Scientist: The binder covers a mostly helical surface of the Klebsiella pneumoniae acrAB operon repressor, where nonpolar side chains lie among charged ones.

The target is MYWHFASKTELFNEMWQQQPPLRDLIQPSQAIEYEQEPLNALRERFIAGLRYIAANPRQRALMQILYQRCEFSSDMLSEYEIRQRIGFNYSLIGGILQCCVRNNILPAETNIEMILIVLHSAFSGLIKNWLLDPQRFDLYQQAPALVDNIMAVVCAARLSGGPALRLVN

The starting minibinder, our first template, is SKEEKESKVWVYMLERLLDKADDEFLDEFLGDPDEPSEVQKDPLDYVYDLGEEYGLSEEESEEIYMEVWQFMKDAYDKLRN

In silico complex, binder last:
């Protein structure tokens, strides 16, 4: 089912802008100072986010509507902001990755923007596919393993000291 | 799971309300909660019916109804004020 937002865009945008950002709703299971352990802080944040989505029917419903049922019209700024609020926070996660580089956990030449794009794509795809068939696996129980695998692939590519990659030429 | 079933009822209700949304319907549907109207009965009935189909209690279904109602109400009141 697809919606036409041309006649209802203000109400839809306001409803979604009133939803608290996901970053404000999650509580990582461990209090980790990201200045000292930035990769662990990032790991726990991703796990908590997946678990919140899996365990909260309202958040799951809002993401399902946004990912699978909306036909967007013309208010790109408001729709873009809404998607960032219920999902991946580039500024926060980018800051933690910058801390990883400052602390030599990631190489100095690390392309943080590319890592952000890949992480966002991986988690968005994971959530979208899980919402299509939630019975296929237990997102809550599997969240640590899923996060560990996603982060290991992305961080291992940086450990080889490869050059910065450009996604578009 | 129970969260999956509740989410489906949430989506169903919200989609149908947005499909019906115009100023007259919304003014009536999102009116004073102490003065309920007849337009509120149809959404409540289909939330109960779908909740029962999924195995939710009437209390669980009513909680979903009130959550969706309040979610729309808060946004509607802000746009009208």
């Amino acid at each position: 089912m697809y919606w036409h937002f041309a006649s209802k865009t203000e109400l839809f945008n306001e409803m979604w802008q009133q939803q608290p950002p996901l970053r404000d709703l999650i509580q990582p299971s461990q209090a980790i100072e990201y200045e000292q352990e930035p990769l662990n802080a990032l790991r726990e944040r991703f796990i908590a986010g997946l678990r919140y989505i899996a365990a909260n029917p309202r958040q799951r419903a809002l993401m399902q509507i946004l990912y699978q049922r909306c036909e967007f019209s013309s208010d790109m700024l408001s729709e873009y902001e809404i998607r960032q609020r219920i999902g991946f926070n580039y500024s926060l996660i980018g800051g933690i990755l910058q801390c990883c580089v400052r602390n030599n956990i990631l190489p100095a030449e690390t392309n943080i923007e590319m890592i952000l794009i890949v992480l966002h794509s991986a988690f968005s795809g994971l959530i979208k596919n899980w919402l299509l068939d939630p019975q296929r696996f237990d997102l809550y129980q599997q969240a640590p393993a899923l996060v560990d695998n996603i982060m290991a692939v992305v961080c291992a590519a940086r450990l080889s000291g490869g050059p910065a990659l450009r996604l578009v030429n | 799971s129970k969260e999956e079933k509740e989410s489906k009822v949430w989506v169903y209700m919200l989609e149908r309300l947005l499909d019906k949304a115009d100023d007259e319907f919304l003014d009536e549907f999102l009116g004073d909660p102490d003065e309920p109207s007849e337009v509120q009965k149809d959404p409540l009935d289909y939330v109960y019916d779908l909740g029962e189909e999924y195995g939710l209690s009437e209390e669980e279904s009513e909680e979903i109804y009130m959550e969706v109602w309040q979610f729309m109400k808060d946004a509607y009141d802000k746009l009208r004020n």

How do they meet?

Colleague: The binder's first helix runs across target Pro57, Ala61 and Ile65, and its fourth lies against target Glu14 and Met15. All structures and binding changes here are computed, not measured.

Scientist: Binder Ala75 rests against target Glu14 and Met15. Does Ala75Tyr tighten or loosen the modelled complex?

Colleague: It loosens it greatly, leaving no reliable binding arrangement. A large ring probably cannot fit where a methyl group sat.

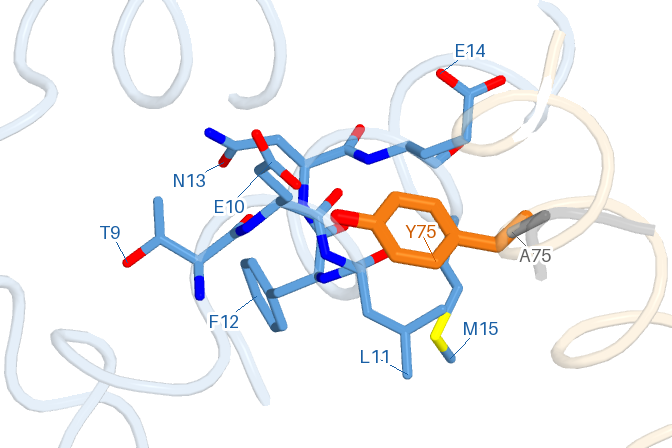
Ala75Tyr is overlaid on the template's pose near target Leu11, Glu14 and Met15, with the old side chain gray, the new one orange and the target blue. Here and below, any dashes link polar atoms that lie close in one sampled model; the text follows the consensus of the predictions, so the two can differ.

Scientist: Binder Leu18 touches target Trp3, and its backbone hydrogen-bonds to target Lys8. How does Leu18Lys compare with the template?

Colleague: It is predicted to bind worse. The lysine lies against target Phe12 and Cys70, and binder Asp19 also loses its backbone bond to Lys8. These largely nonpolar surroundings may suit a charge poorly.

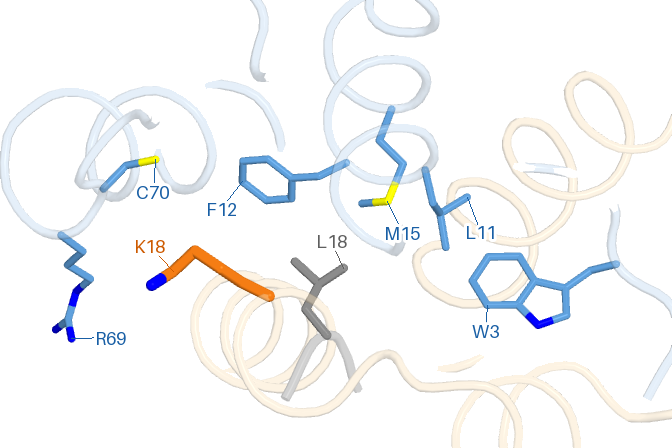
Leu18Lys is shown with target Trp3, Phe12 and Cys70.

Scientist: Binder Lys78 forms a salt bridge with target Glu14. Does Lys78Gly strengthen, weaken or preserve binding?

Colleague: It preserves it, by this estimate, and the template stays. Glycine only grazes target Glu14 and Gln18, while binder Tyr76 and Leu79 pick up target Trp3. The bridge seems dispensable, or else is compensated.

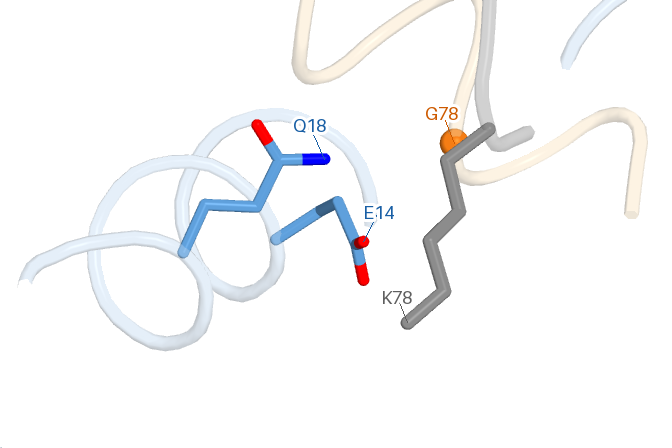
Lys78Gly is shown with target Glu14 and Gln18.

Scientist: Back to binder Ala75, against target Glu14 and Met15. Is Ala75Asn worth synthesizing for tighter binding?

Colleague: No, it is expected to bind far worse, and no convincing complex emerges. Even this modest enlargement may crowd the site, and burying an amide without hydrogen-bond partners is costly.

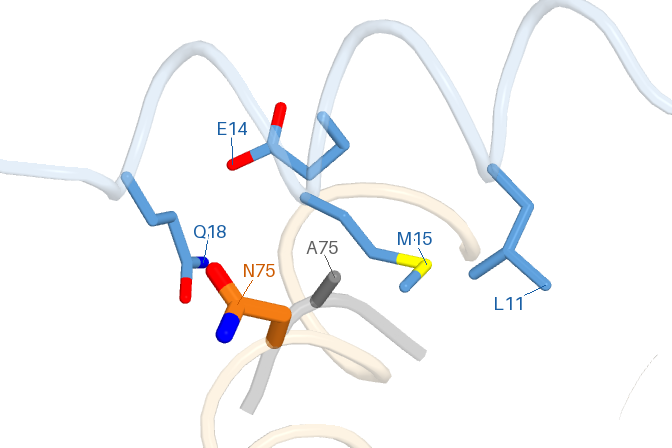
Ala75Asn is overlaid on the template's pose beside target Leu11, Glu14, Met15 and Gln18.

Scientist: Binder Phe71 sits among target Met15, Arg58 and Leu62. Verdict on Phe71Tyr?

Colleague: Detrimental, in the prediction. Tyrosine hydrogen-bonds to target Gln19 and the Met15 backbone, but leaves Arg58 and Leu62. The new bonds apparently don't repay the lost packing.

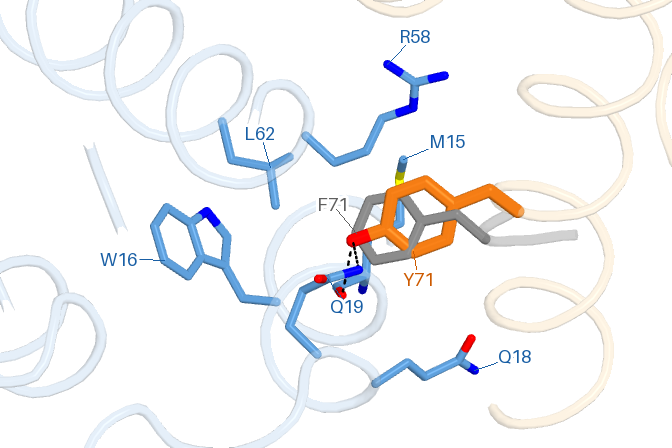
Phe71Tyr is shown with target Met15, Gln19, Arg58 and Leu62.

Scientist: Return to binder Lys78, paired with target Glu14. Is the Lys78Leu mutant a stronger binder than the template?

Colleague: No, it is predicted to be weaker, and its placement is uncertain. Since glycine is tolerated, losing the bridge cannot be the whole explanation. A branched, greasy group may sit badly beside the glutamate.

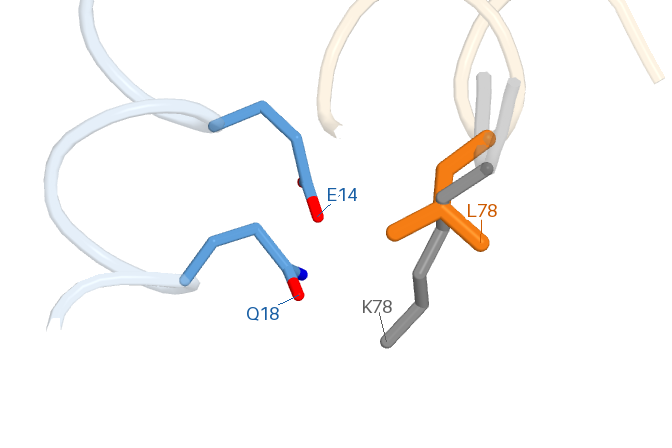
Lys78Leu is shown with target Glu14 and Gln18.

Scientist: Binder Glu15 forms a salt bridge with target Arg69, and binder Ala75 touches target Glu14 and Met15. Do Glu15Asp and Ala75Pro together tighten or loosen the complex?

Colleague: They loosen it in the model. Aspartate keeps the bridge but packs less against Arg69, while proline keeps alanine's partners and adds target Gln18. Proline may strain the helix, though neither mutation can be blamed alone.

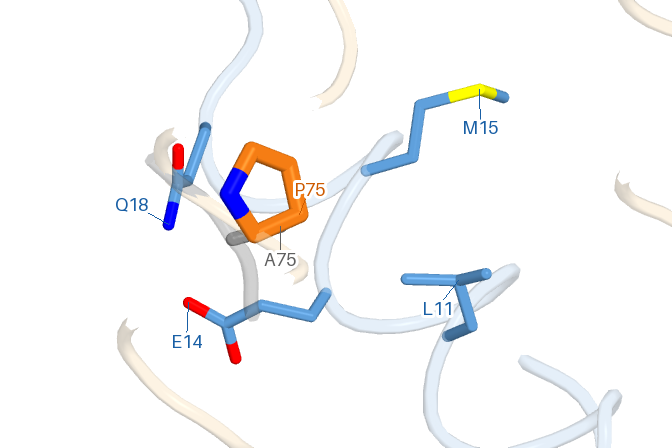
Ala75Pro is shown with target Leu11, Glu14, Met15 and Gln18.

Scientist: Binder Val11 contacts target Ala61, Gln64 and Ile65. How does Val11Phe compare?

Colleague: It is predicted to bind better and becomes the template. The ring keeps those partners and reaches target Arg69, probably covering the patch more fully. Nearby contacts shift too: binder Glu4 gains a salt bridge, and Ser7 a hydrogen bond, with target Arg60.

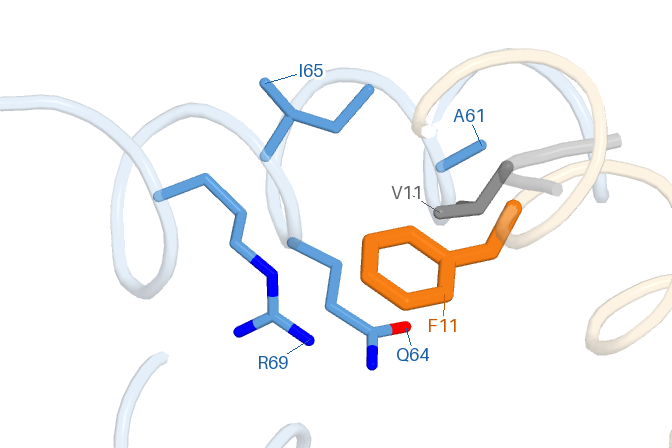
Val11Phe is shown with target Ala61, Gln64, Ile65 and Arg69.

Scientist: In this template, binder Glu3 has no lasting contact with the target. What is your estimate for Glu3Ile?

Colleague: It strengthens binding, by this estimate, and is carried forward. Isoleucine just brushes target Ala54 and Arg60, and binder Ser7 regains contact with target Pro57. A nonpolar group may settle this end of the helix, but such light contacts explain little.

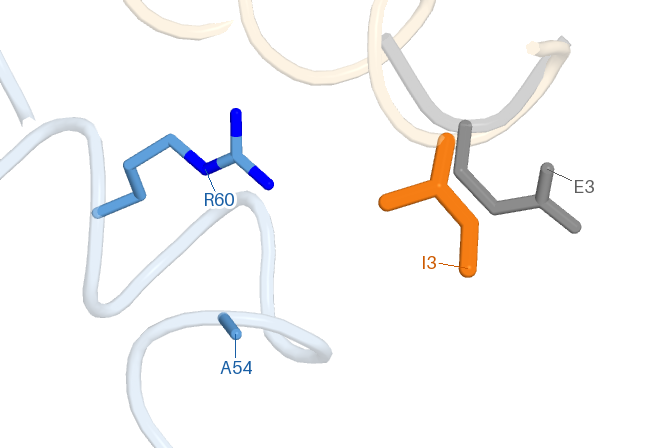
Glu3Ile is shown with target Ala54 and Arg60.

Scientist: Binder Glu6 skims target Pro57, and binder Leu26 nestles against target Phe5 and Leu11. Is a mutant with Glu6Arg and Leu26Glu worth making?

Colleague: No, it is expected to bind far worse. Arginine still only skims Pro57. The new glutamate touches Phe5 and bonds to its backbone, but loses Leu11. I suspect the charge on that nonpolar patch, though the mutations aren't tested separately.

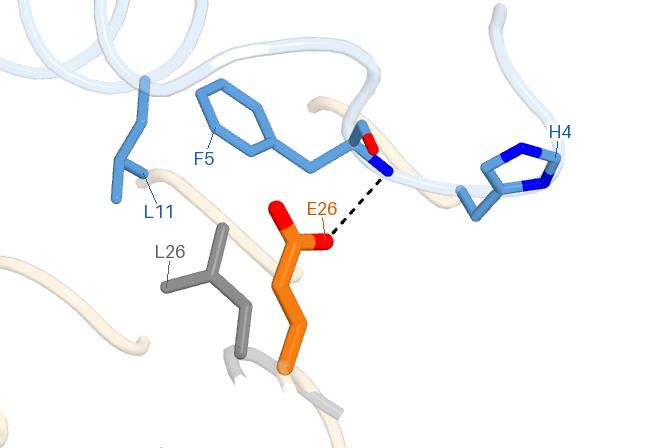
Leu26Glu is shown with target His4, Phe5 and Leu11.

Scientist: Binder Pro43 makes no consistent target contact, while binder Phe71 now touches target Met15, Gln19, Arg58 and Leu62. Verdict on Pro43Ile with Phe71Leu?

Colleague: Beneficial, as modelled, and both enter the template. Ile43 stays off the interface. Leu71 meets target Met15, Gln18 and Arg58, and binder Met72 gains target Leu11. Leucine might let the helix seat better, or replacing proline might steady the binder's third helix, so the credit stays with the pair.

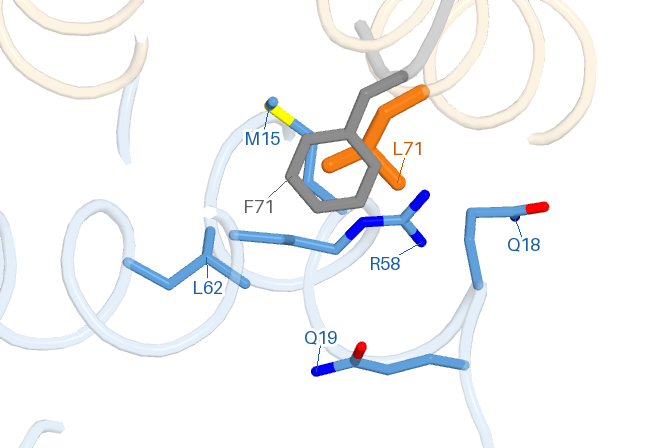
Phe71Leu is shown with target Met15, Gln18, Arg58 and Leu62.

Scientist: Binder Leu79 touches target Trp3, Glu10, Leu11 and Glu14. Is Leu79Val stronger than the template?

Colleague: No, it is predicted to be equivalent, so leucine stays. Valine keeps only the glutamates, but binder Tyr76 picks up target Leu11, perhaps making up for the shorter side chain.

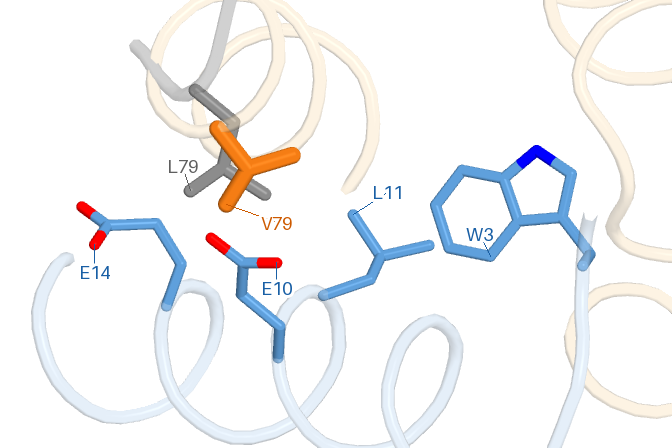
Leu79Val is shown with target Trp3, Glu10, Leu11 and Glu14.

Scientist: Binder Glu4 has its salt bridge to target Arg60, and binder Glu24 has no stable partner on the target. Do Glu4Gln and Glu24Leu tighten or loosen the complex?

Colleague: They loosen the computed complex. Glutamine reduces the bridge to a hydrogen bond, and Leu24 finds no steady partner either. Binder Leu18, Asp19 and Asp23 also lose hydrogen bonds to target Lys8 or Phe5. Either the lost charge pairing or a shift around position 24 could be responsible.

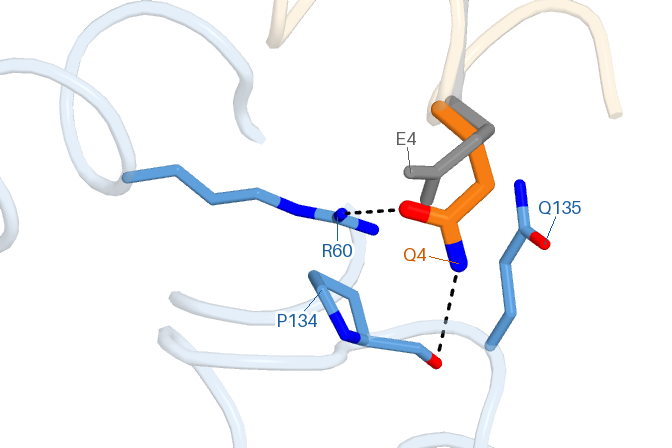
Glu4Gln is shown with target Arg60, Pro134 and Gln135.

Scientist: Binder Trp10 spans target Pro57, Arg58 and Ala61. How does Trp10Leu compare?

Colleague: It is predicted to bind worse. Leucine retains only Pro57, and binder Leu14 loses target Met15. The broad indole ring probably covers a surface that leucine cannot.

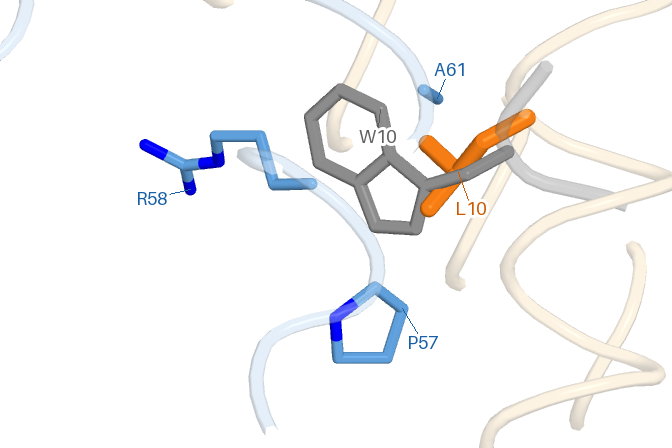
Trp10Leu is shown with target Pro57, Arg58 and Ala61.

Scientist: Binder Leu71 lies against target Met15, Gln18 and Arg58. Does Leu71Arg strengthen, weaken or preserve binding?

Colleague: It weakens it sharply, by this estimate, and the model cannot place the binder with confidence. A positive charge would likely be partly buried beside target Arg58. Together with the tyrosine result, that suggests this site prefers a purely nonpolar side chain.

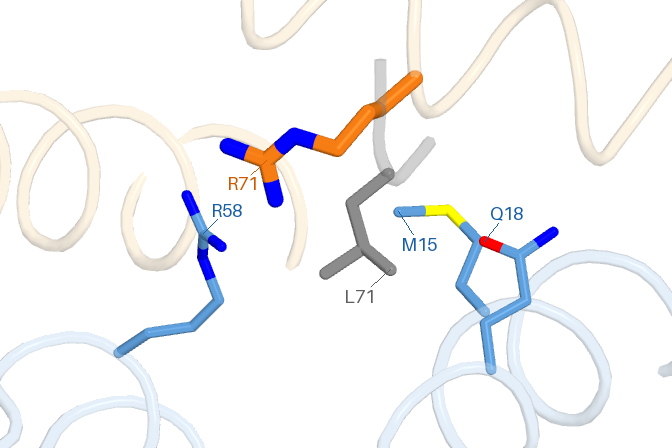
Leu71Arg is shown with target Met15, Gln18 and Arg58.

Scientist: Which design comes out ahead overall?

Colleague: The one carrying Glu3Ile, Val11Phe, Pro43Ile and Phe71Leu. It is predicted to bind far better than the starting design, with a confidently modelled interface.

Its sequence is SKIEKESKVWFYMLERLLDKADDEFLDEFLGDPDEPSEVQKDILDYVYDLGEEYGLSEEESEEIYMEVWQLMKDAYDKLRN

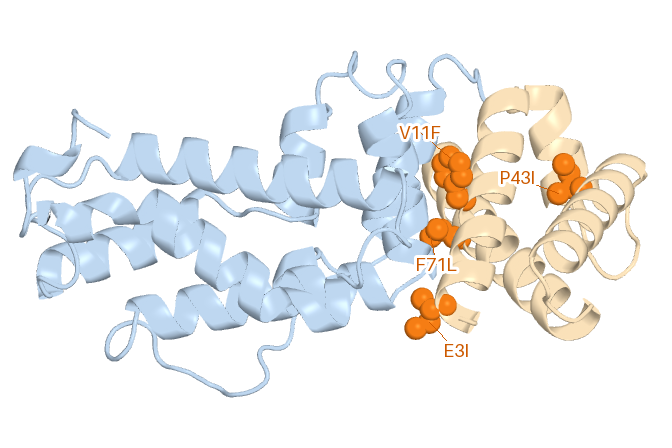
The final complex shows the target in pale blue and the binder in pale orange, with side chains that differ from the start as orange spheres.

Scientist: So what does this target want from a binder?

Colleague: On the binder's first helix, the predictions favor large aromatics at 10 and 11, covering the target from Pro57 to Ile65, with isoleucine at 3 and leucine at 18. On the fourth, they favor a nonpolar residue at 71 and a small alanine at 75, both against target Met15. Binder Leu26 against target Phe5 and Leu11, and Glu4 and Glu15 facing target Arg60 and Arg69, look worth keeping, though that evidence comes from paired mutations.

Binder position 78 tolerates glycine and 79 tolerates valine. The predictions argue against enlarging Ala75, shrinking Trp10, putting leucine at 78, or placing charged or polar groups at 18 and 71.